Biochemist: The target is a phosphopantetheine-binding protein from Actinomycetes: MTAFEAVRSSLLEVVPEVDPAQVVPGRALAELGCTSIDRAEIVMLAMERLGLDVPVAEFGGLDDIDAIVGLLARHG

The starting binder is a nanobody: EVQLVESGGGLVQPGGSLTLSCAASGFTGSSYNMAWYRQAPGKKRELVAGINTRDFQLYDDSVKGRFTISRDNAKNSVYLQMNSLRAEDTAVYYCARVVSFSRPSPLDVWGQGTLVTVSS

Structure prediction before any mutation:
């Protein structure tokens, strides 16, 4: 499972009302209607799916899917 | 029987501190997502803090740096340390076992709530 696949699947599980076609690498989470709580939960779930233990604070200030995926990929 | 019992609420002045406790029974608390929610009069219930099964913590932006969630597995209990309290923190605080922190589920288990009043 790639980092992108983990983030995408986690996002769609946490915010199921999002159009799957809109979940693309350059998309900001706020554009998809994700709150800061949604983002934290998406990151936690994606880490679980990837078997990673990255401190949640390292995701601070990461606003789009590319940034989150990039950080996860560097730890995987 | 699965139960959550909150304690530690009360009246406190702005800038003060309180520690809320949540005793879980009928299940192993460390095997589930646990959270604190709050509801002020006339408002929707909102997440305050959560702790997942790997002890990762999350917080609402309004409480970051002031509140800390923790877990004591030996006592099967979850705590909320609240510092630098403000009038807007006044609410009934609920302990919960949740499937998701951001989405309600009929499988969620709720305590009865404990009132925190922050007033001069």
């Amino acid at each position: 499972m790639t980092a992108f696949e983990a983030v995408r699947s986690s996002l769609l599980e946490v915010v199921p009302e999002v159009d799957p076609a809109q979940v693309v690498p350059g998309r900001a989470l706020a554009e998809l209607g994700c709150t800061s709580i949604d983002r934290a939960e998406i990151v936690m779930l994606a880490m679980e799916r990837l078997g990673l233990d990255v401190p949640v604070a390292e995701f601070g200030g990461l606003d789009d899917i590319d940034a989150i995926v990039g950080l996860l990929a560097r730890h995987g | 029987e699965v139960q959550l019992v909150e304690s530690g609420g009360g009246l406190v002045q702005p800038g003060g501190s309180l520690t809320l406790s949540c005793a879980a029974s009928g299940f192993t608390g460390s095997s589930y997502n646990m959270a604190w929610y709050r509801q002020a009069p006339g408002k929707k219930r909102e997440l305050v803090a959560g702790i997942n099964t790997r002890d990762f913590q999350l917080y609402d932006d309004s409480v970051k740096g002031r509140f800390t969630i923790s877990r004591d597995n030996a006592k099967n209990s979850v705590y909320l340390q609240m510092n630098s309290l403000r009038a807007e923190d006044t609410a009934v605080y609920y302990c919960a076992r949740v499937v998701s922190f951001s989405r309600p589920s009929p499988l969620d288990v709720w305590g009865q709530g404990t009132l925190v009043t922050v007033s001069s």

Where do they meet?

Structural biologist: On a largely helical target surface, where acidic E13, D38, E41, E48 and D53 lie among nonpolar V14, P16, I37, A40, M44 and M47. All structures and outcomes here are computed predictions, untested by experiment. Numbering runs sequentially along each chain, without an antibody scheme.

Biochemist: Each step changes the current lead, initially the starting binder. How does R54K with S100N fare?

Structural biologist: About equally in the prediction, so neither is kept. In CDR2, R54 forms a salt bridge with target D53, while lysine finds no lasting partner. In CDR3, S100 hydrogen-bonds to target E41, while asparagine bonds to and rests against target E13. The effects may be small or may cancel.

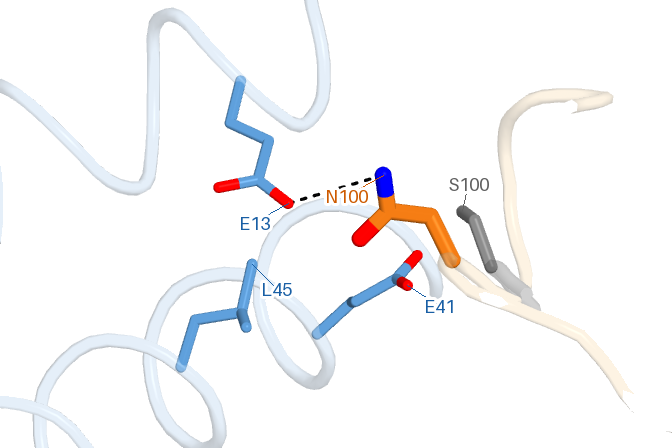
S100N beside target E13, E41 and L45, with the old side chain gray, the new one orange and target residues blue. Throughout, dashed lines are the polar contacts of just the one model drawn; some don't hold up in repeat predictions, and the text doesn't count them.

Biochemist: How does Y59E affect affinity?

Structural biologist: Predicted affinity is about unchanged, and the current lead stays. This CDR2 tyrosine only grazes target I37, and glutamate makes no stable contact, so there seems little to lose.

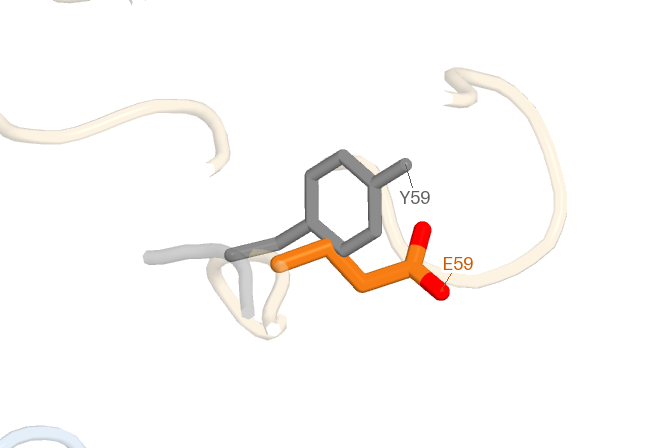
Y59E, with no target residue near enough to draw.

Biochemist: Does S102E tighten or loosen the complex?

Structural biologist: It loosens the modelled complex. S102, in CDR3, hydrogen-bonds to target D38 and E41, and its backbone also bonds to E41. The variant cannot be placed reliably, plausibly because glutamate brings extra length and negative charge to those acids.

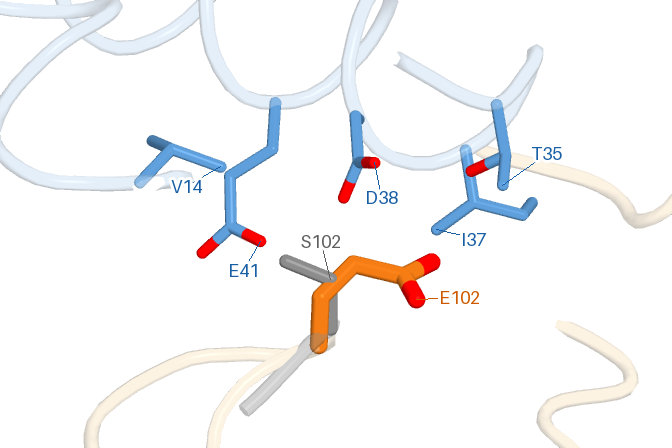
S102E overlaid on the current lead's pose, near target V14, I37, D38 and E41.

Biochemist: Does binding survive G29F with Q57S intact?

Structural biologist: Yes, predicted binding improves, and both enter the current lead. Position 29, in CDR1, has no persistent target contact either way. Position 57, in CDR2, goes from brushing target V56 to brushing M44, while binder L58 gains packing against target E41. That might help, but neither change can be credited alone.

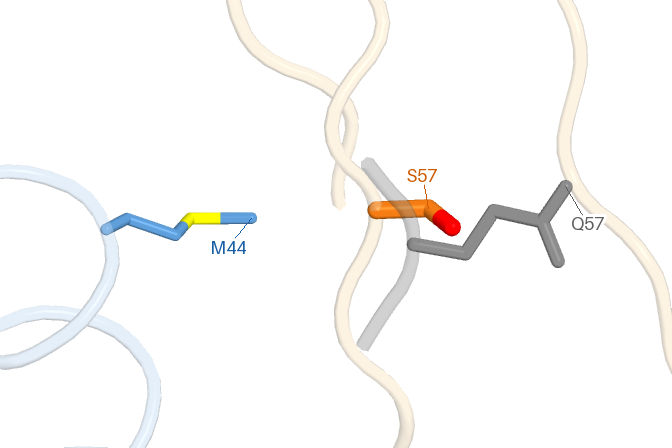
Q57S beside target M44.

Biochemist: Does the R103E variant lose affinity?

Structural biologist: Yes, the predicted loss is large. R103, in CDR3, lies against target V15 and forms salt bridges with E17 and D38. With glutamate, the binding position becomes uncertain. Reversing the charge probably turns attraction into repulsion.

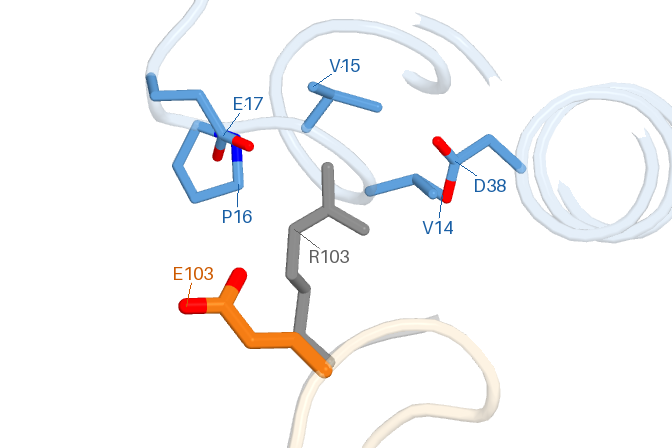
R103E overlaid on the current lead's pose, near target V15, P16, E17 and D38.

Biochemist: How does F56Y with F101Y fare?

Structural biologist: Far worse in the model. F56, in CDR2, sits against target M44 and D53; tyrosine keeps both and adds M47. At 101, in CDR3, either ring contacts target E41 and M44, with a backbone hydrogen bond to E41. These contacts don't explain the drop, and either added hydroxyl could be responsible.

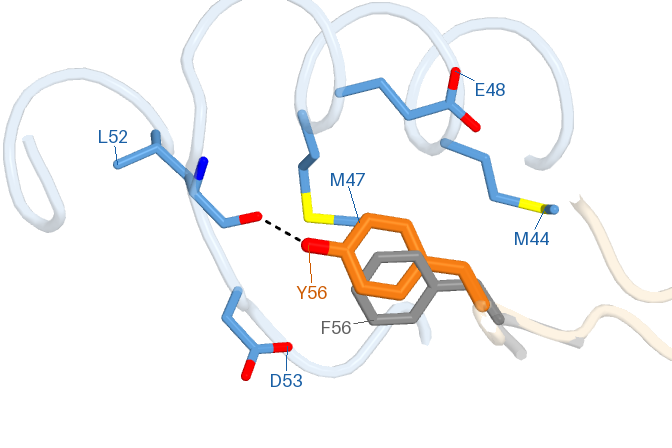
F56Y beside target M44, M47 and D53.

Biochemist: What does S102K do to affinity?

Structural biologist: It is expected to lower it sharply. Serine's hydrogen bonds to target D38 and E41 give way to an uncertain arrangement. A positive charge ought to suit those acids, so lysine's size is the likelier problem.

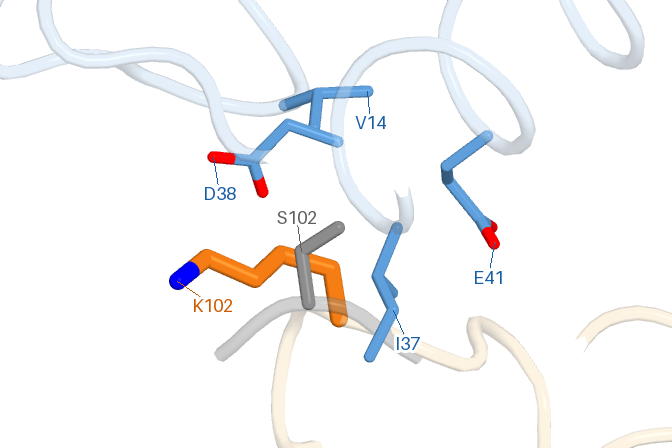
S102K beside target V14, I37, D38 and E41.

Biochemist: Does S100I with S102I tighten or loosen the complex?

Structural biologist: It greatly loosens the modelled complex, leaving no dependable placement. Both serines hydrogen-bond to target E41, and S102 also to D38. Isoleucine side chains cannot do that, though the two effects aren't separable here.

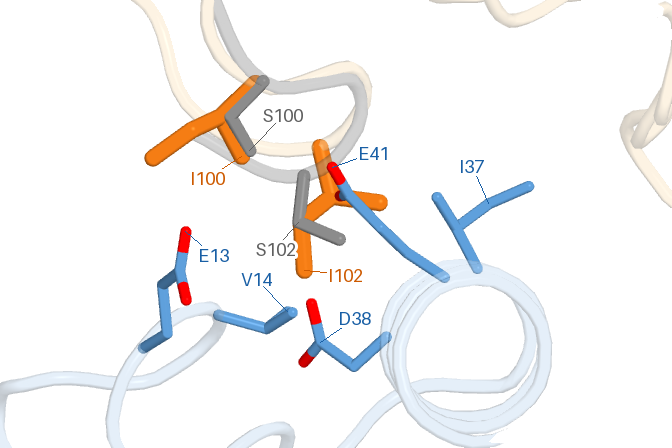
S100I and S102I overlaid on the current lead's pose, near target E13, D38 and E41.

Biochemist: Does binding survive S102Q intact?

Structural biologist: No, predicted binding weakens greatly, and the geometry is unresolved. Glutamine could in principle hydrogen-bond to target D38 and E41 as serine does, so polarity alone seems insufficient.

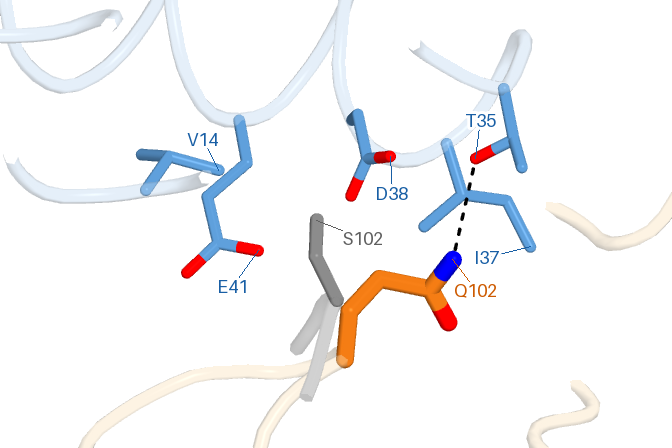
S102Q beside target V14, I37, D38 and E41.

Biochemist: Does S100Y cost affinity?

Structural biologist: No, it gains predicted affinity and joins the current lead. Serine's hydrogen bond to target E41 is replaced by one to E13, and the ring lies against both glutamates. Binder R103 trades its salt bridges to target E17 and D38 for a bond to the E13 backbone and contact with P16. Tyrosine's reach and broad surface may explain the gain.

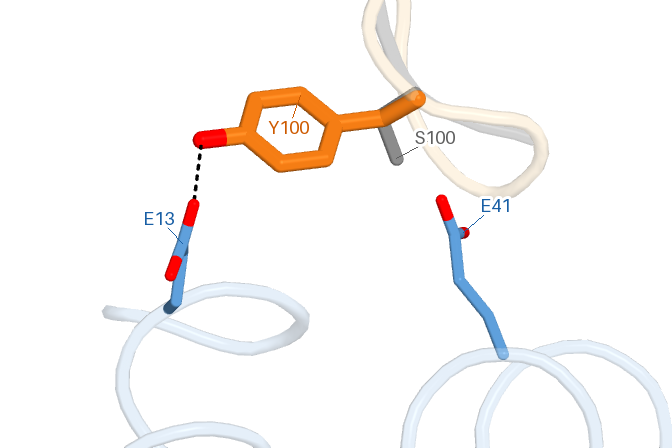
S100Y beside target E13 and E41.

Biochemist: How does S57R with S102T compare with the current lead?

Structural biologist: It is predicted to fare worse. Arginine loses serine's faint contacts with target M44 and V56. Threonine retains the hydrogen bonds to target D38 and E41 and adds contact with I37, while binder Y100 shifts its packing from target E41 to L45. The extra methyl may crowd the loop, but arginine could also be at fault.

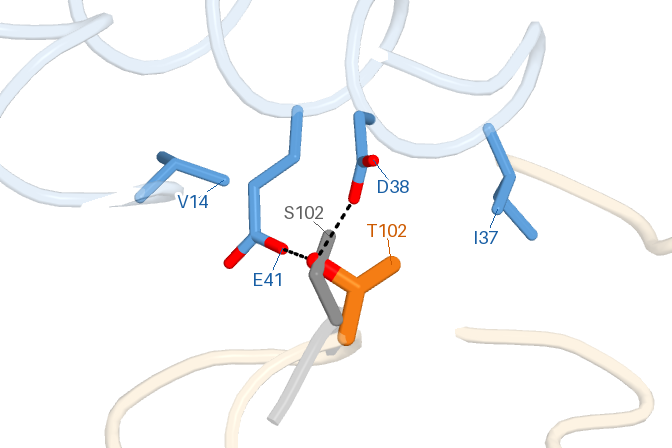
S102T beside target V14, I37, D38 and E41.

Biochemist: How does Y59W affect affinity?

Structural biologist: Computed affinity stays about the same, so Y59 remains. Either ring merely skims target I37, consistent with a tolerant position at the interface edge.

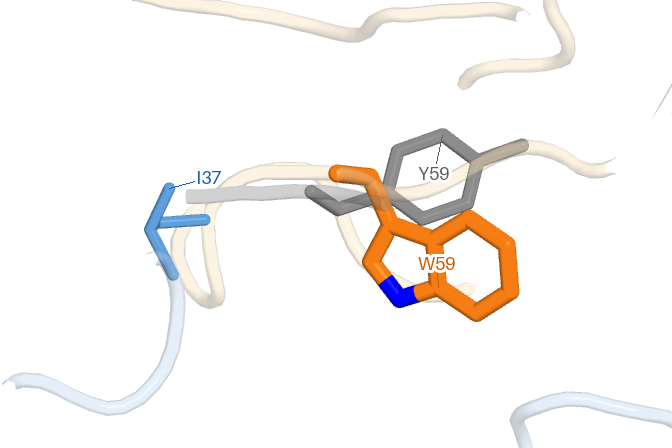
Y59W beside target I37.

Biochemist: Does F56Q tighten or loosen the complex?

Structural biologist: It tightens the modelled complex and is carried forward. Phenylalanine rests against target M44, M47, D53 and V56, whereas glutamine hydrogen-bonds to D53. A neutral amide may suit that acid better than a nonpolar ring. The gain comes despite binder framework K64 approaching the similarly charged target R39.

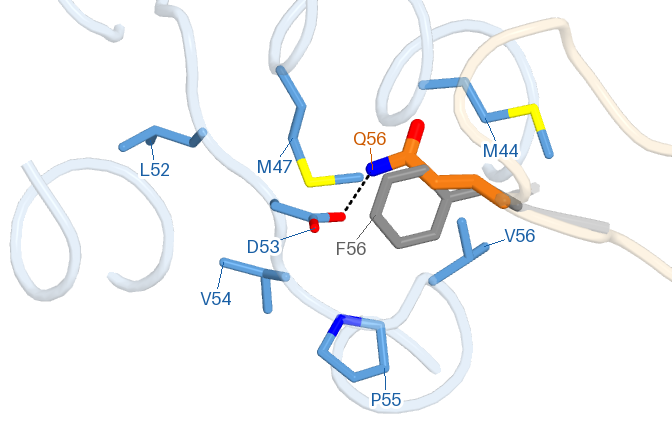
F56Q beside target M44, M47, D53 and V56.

Biochemist: Does binding survive Q56R intact?

Structural biologist: No, it is predicted to weaken severely. The hydrogen bond to target D53 becomes a salt bridge, binder N52 gains a bond to target E48, and K64 leaves target R39. However, binder D61 loses its hydrogen bond to target S36, and F101 its contact with target M44. Accommodating the longer arginine may shift the binder unfavorably.

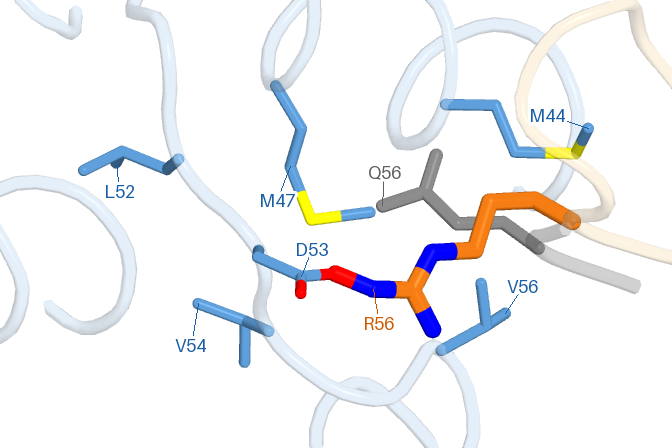
Q56R beside target M44, M47 and D53.

Biochemist: Does S57Y with S102Y lose affinity?

Structural biologist: Yes, heavily in the prediction, with no trustworthy binding position. S57 only brushes target M44 and V56, while S102 bonds to target D38 and E41. A bulky ring at 102 is the likelier culprit given the earlier steps, though it isn't isolated.

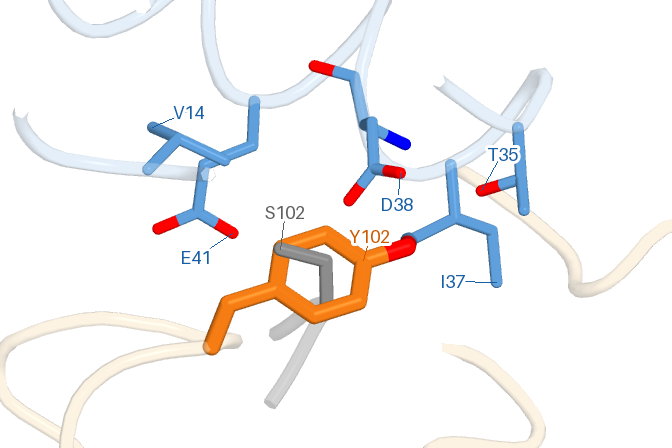
S102Y beside target V14, I37, D38 and E41.

Biochemist: How does Q56Y with R103L fare?

Structural biologist: Far worse, by prediction. Tyrosine still hydrogen-bonds to target D53 and adds packing against M44, M47 and V56. Leucine stays against target P16 but loses arginine's bonds to the E13 and V14 backbone. Elsewhere, binder R54 gains a salt bridge to target D53 and L58 meets target I37, while F101 leaves target M44. The lost backbone bonds may outweigh the additions, but either change could contribute.

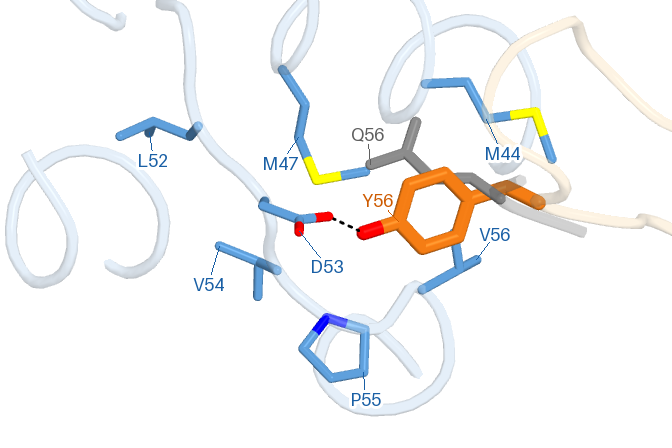
Q56Y beside target M44, M47, D53 and V56.

Biochemist: What does L58E with R103H do to affinity?

Structural biologist: Predicted affinity falls steeply, and the new contacts are uncertain. L58, in CDR2, nestles against target A40, E41 and M44, where another acid would probably be unwelcome. Histidine may also be too short to replace R103's bonds to the target backbone.

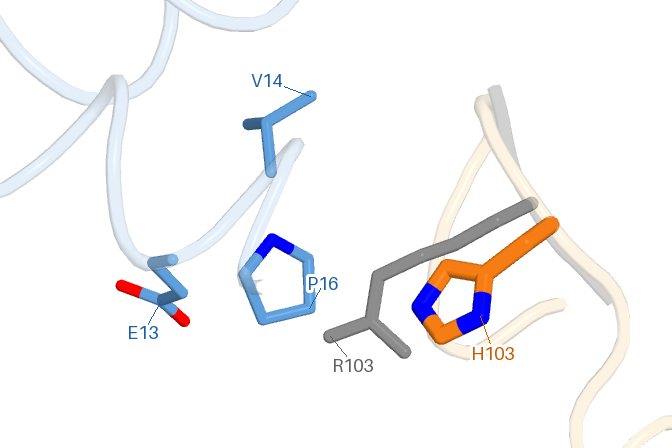
R103H overlaid on the current lead's pose, near target E13, V14 and P16.

Biochemist: Does S57I with F101R tighten or loosen the complex?

Structural biologist: The modelled complex is much looser, with no reliable arrangement. S57 hardly engages the target, but F101 covers target E41 and M44. Replacing that ring with a flexible, charged chain may spoil the fit, although isoleucine's share is unknown.

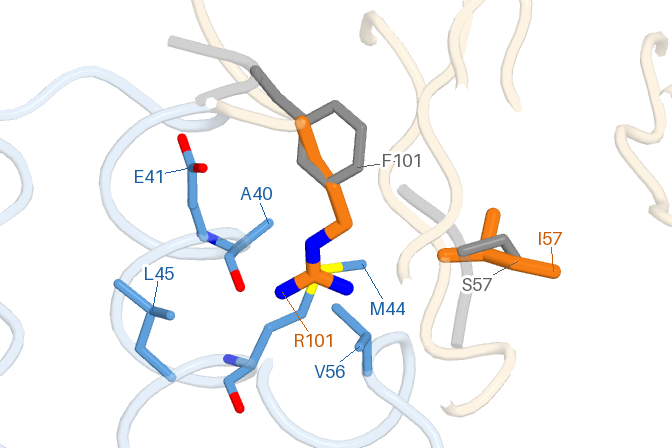
S57I and F101R overlaid on the current lead's pose, near target E41, M44 and V56.

Biochemist: Does binding survive R54L intact?

Structural biologist: No, predicted binding weakens. In the current lead, R54 lies along target E48 and hydrogen-bonds to the L52 backbone. Leucine cannot make that bond and scarcely reaches E48, which probably explains the loss.

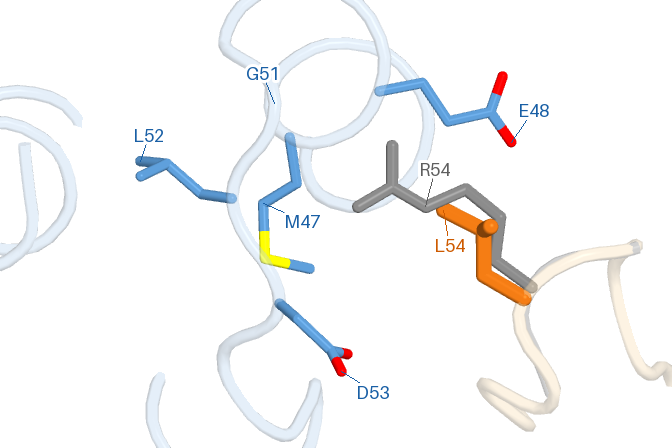
R54L beside target E48, L52 and D53.

Biochemist: Which design ranks highest overall?

Structural biologist: The one carrying G29F, F56Q, Q57S and S100Y, with a confidently modelled interface and far better predicted binding than the start: EVQLVESGGGLVQPGGSLTLSCAASGFTFSSYNMAWYRQAPGKKRELVAGINTRDQSLYDDSVKGRFTISRDNAKNSVYLQMNSLRAEDTAVYYCARVVYFSRPSPLDVWGQGTLVTVSS

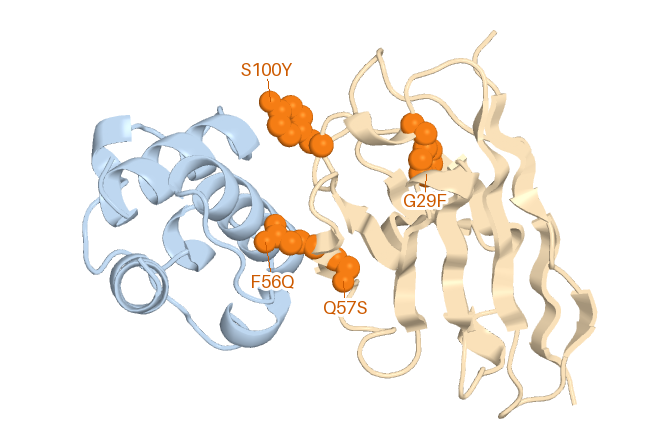
The final complex, with the target pale blue, the binder pale orange and side chains that differ from the start as orange spheres.

Biochemist: What does this target want from a binder?

Structural biologist: The predictions favor a CDR3 fitted closely around target E41. That means tyrosine at 100 reaching target E13, phenylalanine at 101 against target M44, a small serine at 102 bonding to target D38 and E41, and arginine at 103 donating hydrogen bonds to the target backbone.

In CDR2, they favor arginine at 54, neutral glutamine at 56 facing target D53, and nonpolar leucine at 58 against target A40 and M44. The framework contributes too, with L47 against target I37 and D61 bonded to target S36, while binder position 59 appears tolerant.

They disfavor larger residues at 102, negative charge at 103, leucine at 54 and arginine at 56. Although the site is acidic, fit appears to matter more than simply adding positive charge.